Interviewer: The target is a DUF3788 domain-containing protein from Bacillota: MYERMLDKKTEPLFDEMISYCGDAGKLWLELDGYLKDELKMKGCIRFPYGNKYGWSMKYSLKSKHICDVFAENGAFMALIRISNDAINSIYNGLSDYAKAVWNNKYPCGSGGWLNYRVTCKEQLQDLMKIIETKANY

The starting binder is a nanobody: EVQLVESGGGLVQPGGSLTLSCAASGFKSSNYSMAWYRQAPGKKRELVAFILFKGNADYMDSVKGRFTISRDNAKNSVYLQMNSLRAEDTAVYYCAAINNFNFEWSWGQGTLVTVSS

Predicted complex (target, then binder):
Amino acid sequence: MYERMLDKKTEPLFDEMISYCGDAGKLWLELDGYLKDELKMKGCIRFPYGNKYGWSMKYSLKSKHICDVFAENGAFMALIRISNDAINSIYNGLSDYAKAVWNNKYPCGSGGWLNYRVTCKEQLQDLMKIIETKANY
Amino acid sequence: EVQLVESGGGLVQPGGSLTLSCAASGFKSSNYSMAWYRQAPGKKRELVAFILFKGNADYMDSVKGRFTISRDNAKNSVYLQMNSLRAEDTAVYYCAAINNFNFEWSWGQGTLVTVSS
């Protein structure tokens, strides 16, 4: 369940990553369009953290790394490092799902790493808020 | 320069049908995915349907079973067949493309669809 694209020797095209996600692929297209068109981010495909994580689309704004989004069978997962101060500014408006992801973060400095899986529109909407908050911070 | 030109919008009765077309030009290769978005007055632009280069397609839940996206790579065109139209389908419809190698989005200017009695 949620198998990743783990073969470093076989770099996917973006539409192969979208197809791999199944029904979540349309949610990723919506995310990708928002990040690039409205937030002016750039993307590139990479294999950043070895065979436990797999192939991702890296999103950046100018020189700032924002997140990696990993294709999964039936979902996608955003890996985001974000500060306590940034999340606290939006925390009360987040869904219970997004709050639980934050509360289970891997702590790092004055914040942590989120592993934010998306399978539905409501989860996508909170992810967009989190990413926008980091991009503006 | 990449250009996307939509056509086929208009006024239609509830329950009616329309076909939207989008002609693409200026691409150096055909390896791009195509999508239709729509924007109703006072709302954000939303994804309606997409079709990947290899032909896989998907739809937002509210249009599944009513809308069909298709592409003709020889003509560099994408189509949206809209059946059983409802008042809530009223929007400006935008054609969009994403290049599978540089990941850039290109957008058309839009075509208006009005569903009204």

Numbering each chain sequentially, without an antibody scheme, how does it sit?

Designer: All structures and outcomes here come from computation, not experiment. In CDR2, F50 and L52 cover target D15, I18, S19, K26 and L29. In CDR3, F103 nestles against target F14, C44, I45 and M57, while W105 lies along a target helix at L29, G33 and K36, hydrogen-bonding to D32.

Interviewer: What happens with binder changes N to V at position 31 and L to N at position 52?

Designer: N31 grazes target L13, and L52 rests on D15 and S19. The variant comes out far behind in the prediction, with no reliable placement. Losing leucine's packing may contribute.

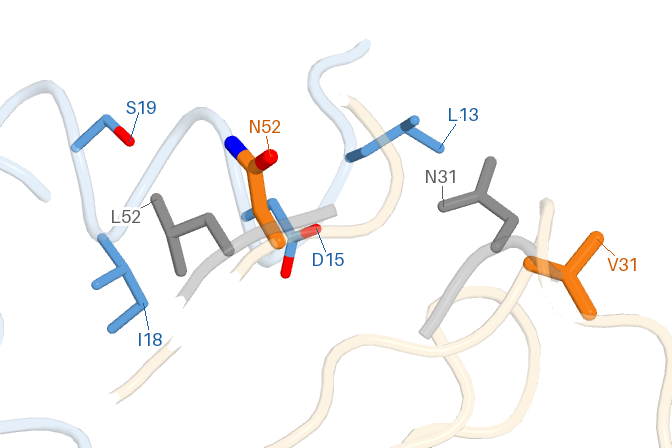
L to N at position 52 and N to V at position 31 near target L13, D15 and S19, with old side chains gray, new ones orange and target residues blue. In every panel, a dashed line is a polar contact in that particular model; the discussion ignores those that don't recur across predictions.

Interviewer: And N to K at position 56, I to D at 98, F to L at 103 and W to T at 105?

Designer: N56 hydrogen-bonds to target S19, I98 meets F14, and the aromatics cover the strands and helix. This falls far behind. L103 keeps the strand contacts, but T105 only skims the helix and D98 approaches target D32, suggesting lost packing and charge repulsion.

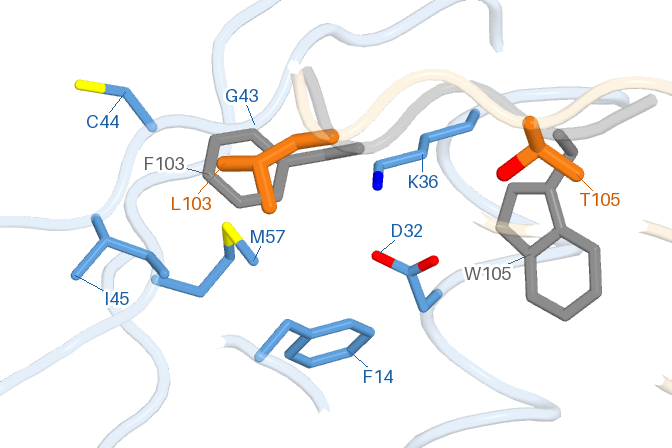
F to L at position 103 and W to T at position 105, with target K36, C44 and M57.

Interviewer: What about S to I at position 33?

Designer: S33 only brushes target D15. The variant comes out ahead in the prediction and becomes the current lead. I33 reaches target F14, D15 and L29, probably filling space that serine leaves empty.

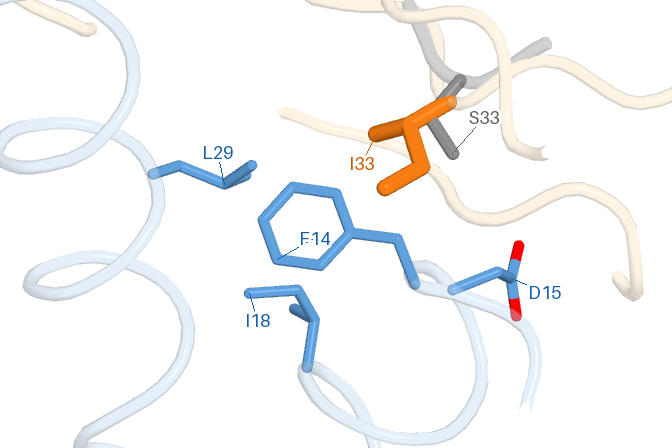
S to I at position 33, with target F14, D15 and L29.

Interviewer: Keeping I33, what about N to G at position 31, F to S at 53, D to N at 58 and W to D at 105?

Designer: N31 grazes target L13, F53's backbone bonds to D15, D58 pairs with K26, and W105 covers the helix. The prediction puts this far behind. The binder shifts and its F103 loses contacts. D105 pairs with target K36 but sits near acidic D32, plausibly a poor trade for the ring.

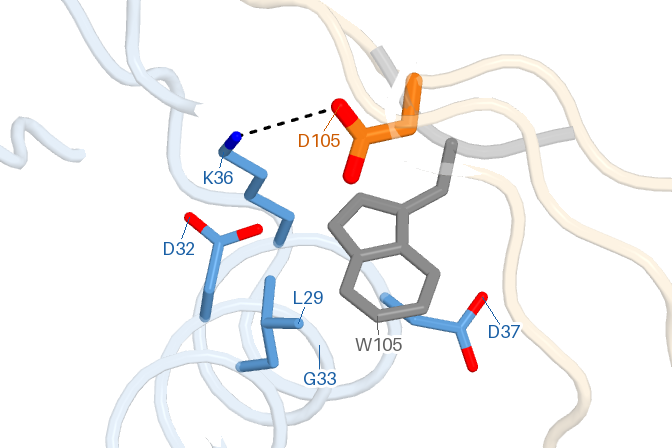
W to D at position 105, with target D32 and K36.

Interviewer: How about I to M at position 98 and N to M at 100?

Designer: I98 touches target F14, and N100 hydrogen-bonds to D15's backbone. This comes out behind. Both methionines pack against the target, but that hydrogen bond disappears and binder I33 leaves F14, which may explain it.

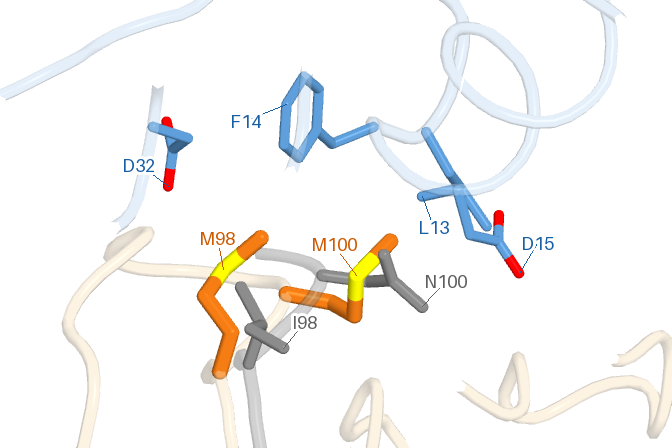
N to M at position 100 and I to M at position 98, with target L13, F14 and D15.

Interviewer: And L to H at position 52, D to V at 58, N to R at 100 and F to I at 103?

Designer: The originals engage target S19, K26, D15 and the strands, respectively. The variant lands far behind, without a dependable pose, so no single change can be blamed.

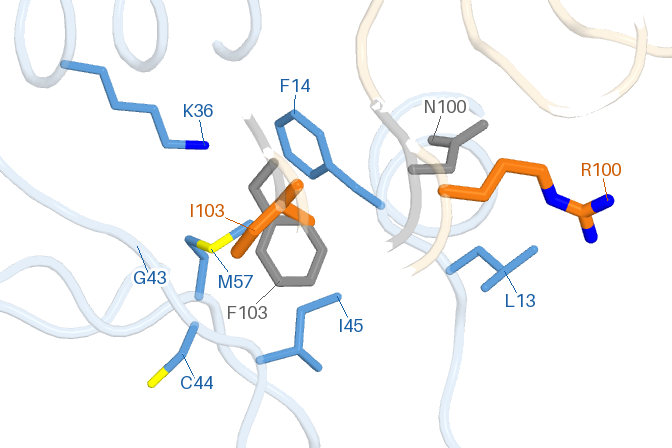
F to I at position 103 and N to R at position 100, with target F14, C44 and M57.

Interviewer: What of F to S at position 50, L to R at 52, N to Y at 100 and F to Y at 103?

Designer: F50 covers target I18, K26 and L29, L52 and N100 meet D15, and F103 sits on the strands. This comes out far behind in the prediction. Its placement is uncertain; making three hydrophobic contacts more polar could be responsible.

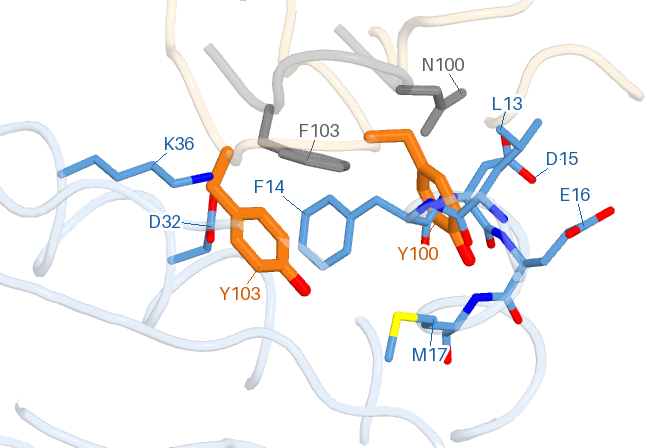
F to Y at position 103 and N to Y at position 100, overlaid on the earlier pose, with target F14, D15 and K36.

Interviewer: And N to W at position 31, L to Y at 52, I to V at 98 and W to Q at 105?

Designer: N31 grazes target L13, while the others rest on S19, F14 and the helix. It trails far behind, with no trustworthy contacts to explain why.

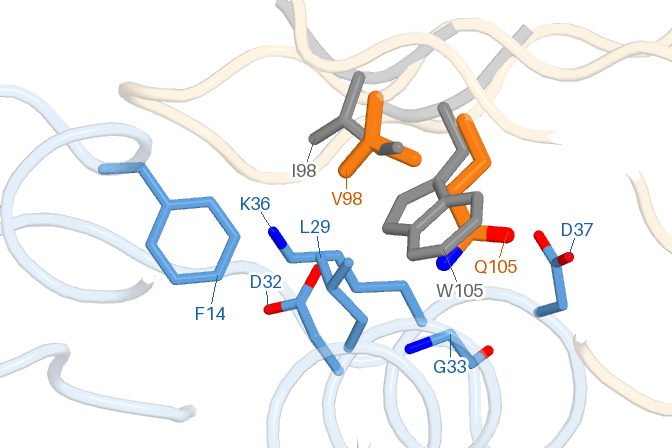
W to Q at position 105 and I to V at position 98, overlaid on the earlier pose, with target F14, D32 and K36.

Interviewer: What about F to R at position 53 and I to F at 98?

Designer: F53 holds target D15 through its backbone alone, and I98 touches F14. The pair comes out ahead in the prediction, and both carry forward. R53 adds a salt bridge to target D15, F98 stays on F14, and framework residues Y37, K44 and R45 gain helix contacts. Either change could be helping.

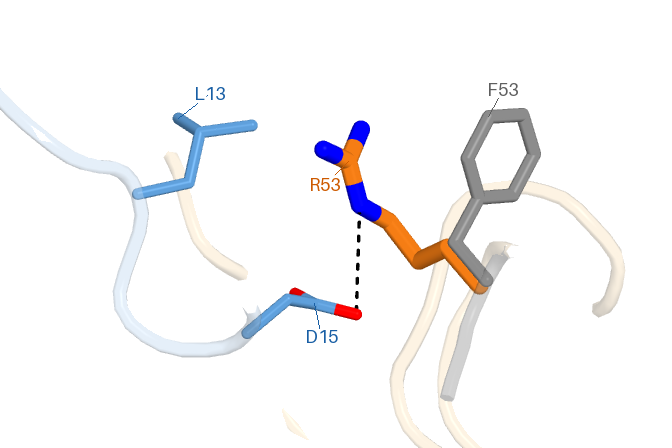
F to R at position 53, with target L13 and D15.

Interviewer: From there, R to T at position 53 and W to T at 105?

Designer: R53 pairs with target D15, and W105 spans L29 to K36. This falls far behind the current lead. Both threonines make hydrogen bonds, which apparently cannot replace the salt bridge and broad ring packing.

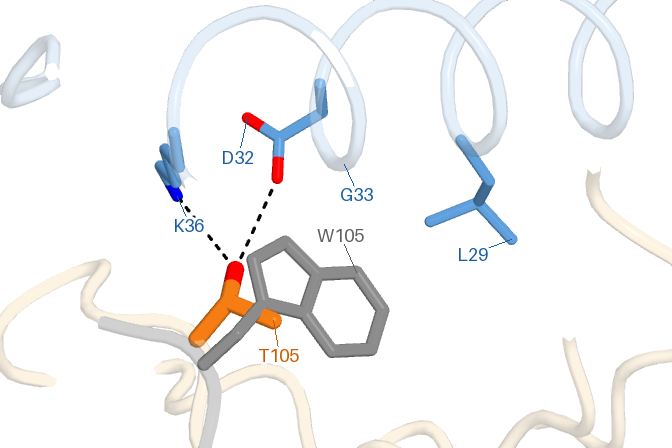
W to T at position 105, with target L29, D32 and K36.

Interviewer: And R to W at position 53 with W to H at 105?

Designer: The same D15 and helix contacts are at stake, and the prediction places the variant far behind. H105 bonds to target D32 and D37 but leaves L29 and G33. That, the missing D15 salt bridge and lost framework contacts may all contribute.

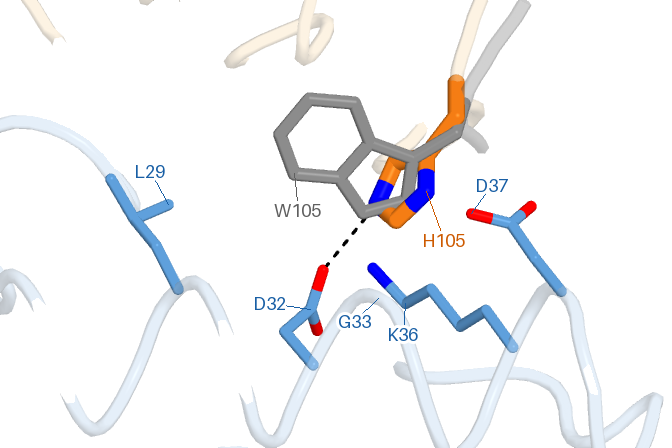
W to H at position 105, with target L29, D32 and D37.

Interviewer: How about F to T at position 98 and E to D at 104?

Designer: F98 leans on target F14, and E104 pairs with K42. This comes out behind. D104 keeps its salt bridge while T98 loses steady contact, making position 98 the likelier cause.

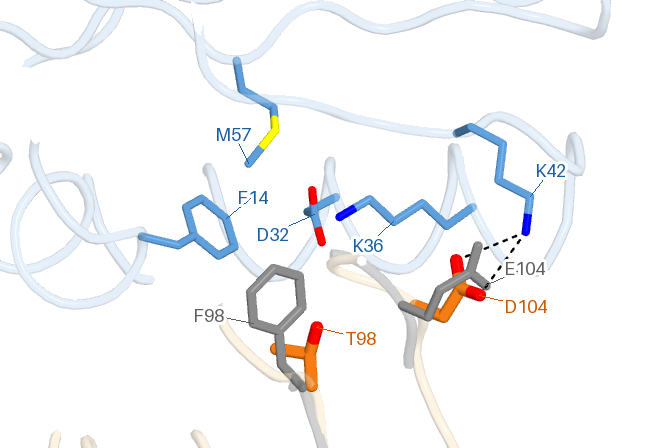
F to T at position 98 and E to D at position 104, with target F14 and K42.

Interviewer: And N to D at position 99?

Designer: N99 has no lasting target contact. The variant comes out about level, so the current lead stays. D99 makes none either, presumably why the charge matters little.

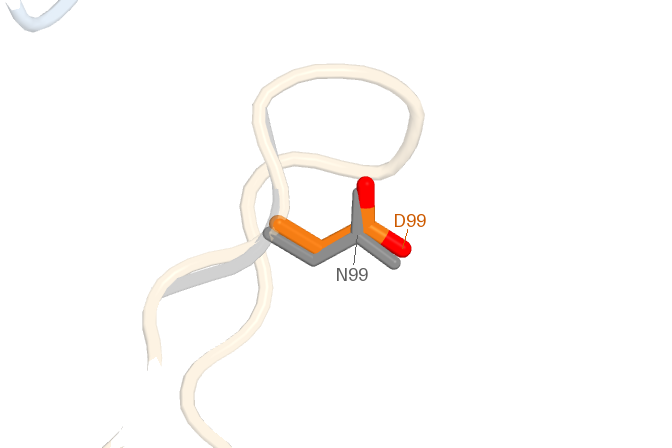
N to D at position 99, with no target residue close enough to draw.

Interviewer: What about N to K at position 56 alone?

Designer: In the current lead, N56 has no steady partner. The prediction is roughly even, and the change is not kept. K56 merely brushes target S19, suggesting a peripheral position.

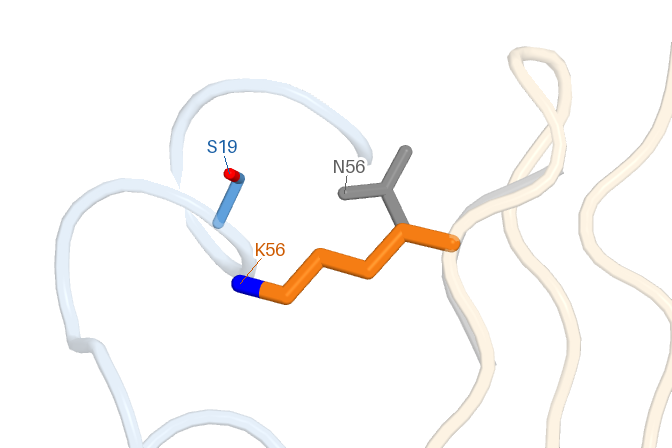
N to K at position 56, with target S19.

Interviewer: And F to L at position 50, N to D at 99, F to R at 101 and F to L at 103?

Designer: F50 covers target I18, K26 and L29, F103 covers the strands, and N99 and F101 lack steady partners. This comes out ahead in the prediction and becomes the current lead. The leucines keep most contacts, D99 and R101 remain unengaged, and binder L47, L52 and D58 gain packing. Smaller hydrophobic side chains may let neighbours settle closer, though the credit cannot be divided.

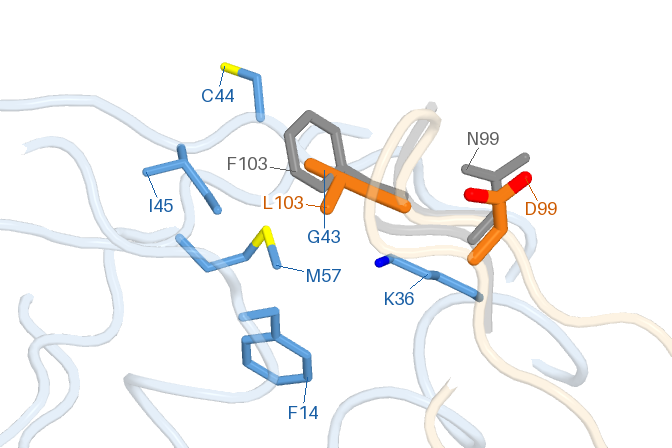
F to L at position 103 and N to D at position 99, with target C44, I45 and M57.

Interviewer: What of I to V at position 33, R to K at 53, F to Y at 98 and N to T at 100?

Designer: I33 touches target D15 and L29, R53 pairs with D15 and E16, F98 meets F14, and N100 bonds to the target backbone. The variant ends up behind. Y98 gains hydrogen bonds, but V33 hardly reaches, K53 misses E16, and T100 loses the backbone bonds, probably a net loss.

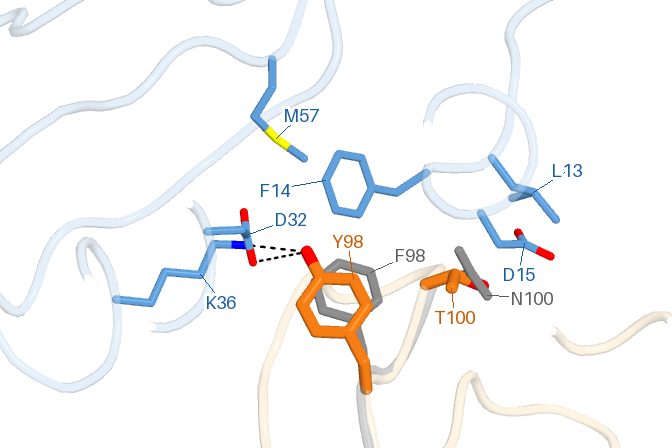
F to Y at position 98 and N to T at position 100, with target F14, D15, D32 and K36.

Interviewer: And L to N at position 103 with W to I at 105?

Designer: L103 rests on target C44, I45 and M57, and W105 on the helix. This comes out behind in the prediction. N103 leaves C44 and I45, and I105 retains only target K36, so reduced hydrophobic coverage is a likely reason.

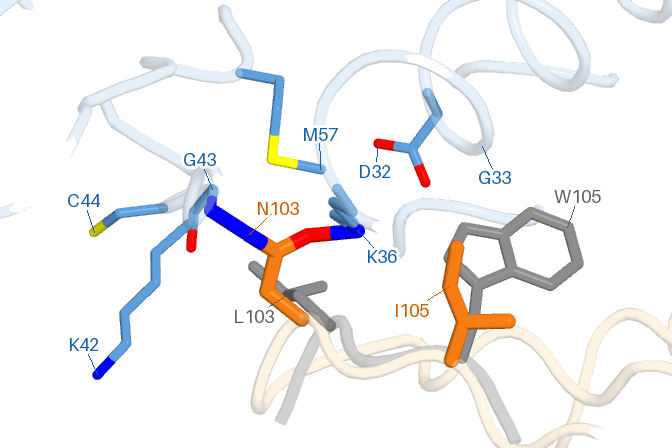
L to N at position 103 and W to I at position 105, with target K36, C44 and M57.

Interviewer: Which design is best overall?

Designer: The one that comes out far ahead of the start, with a confidently predicted interface, carrying I33, L50, R53, F98, D99, R101 and L103: EVQLVESGGGLVQPGGSLTLSCAASGFKSSNYIMAWYRQAPGKKRELVALILRKGNADYMDSVKGRFTISRDNAKNSVYLQMNSLRAEDTAVYYCAAFDNRNLEWSWGQGTLVTVSS

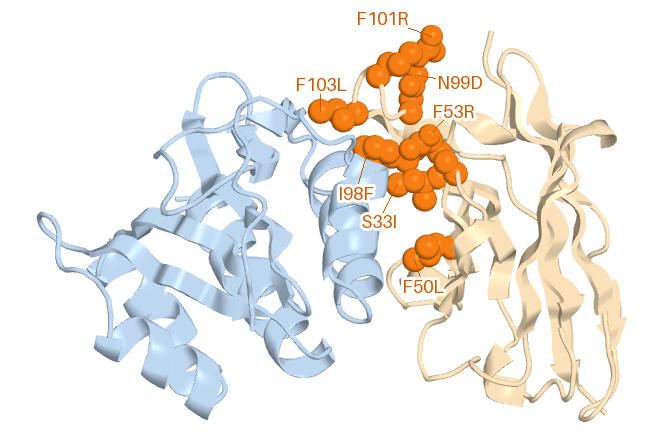
The final complex, with the target pale blue, the binder pale orange and side chains that differ from the start as orange spheres.

Interviewer: What does this target want from a binder?

Designer: The predictions favor hydrophobic cover over target F14 and L29, from binder I33, L50 and F98, with I33 the only gain shown in isolation. They favor leucine or phenylalanine at 103 against the strands and tryptophan at 105 along the helix. Around target D15, they favor L52 for packing, R53 for positive charge and N100 for hydrogen bonds to the target backbone. Positions 56 and 99 tolerate the charges tried.

They disfavor small polar residues at the packing positions and acidic ones near target D32. Every variant replacing binder L52, N100 or W105 comes out behind, though always alongside other changes.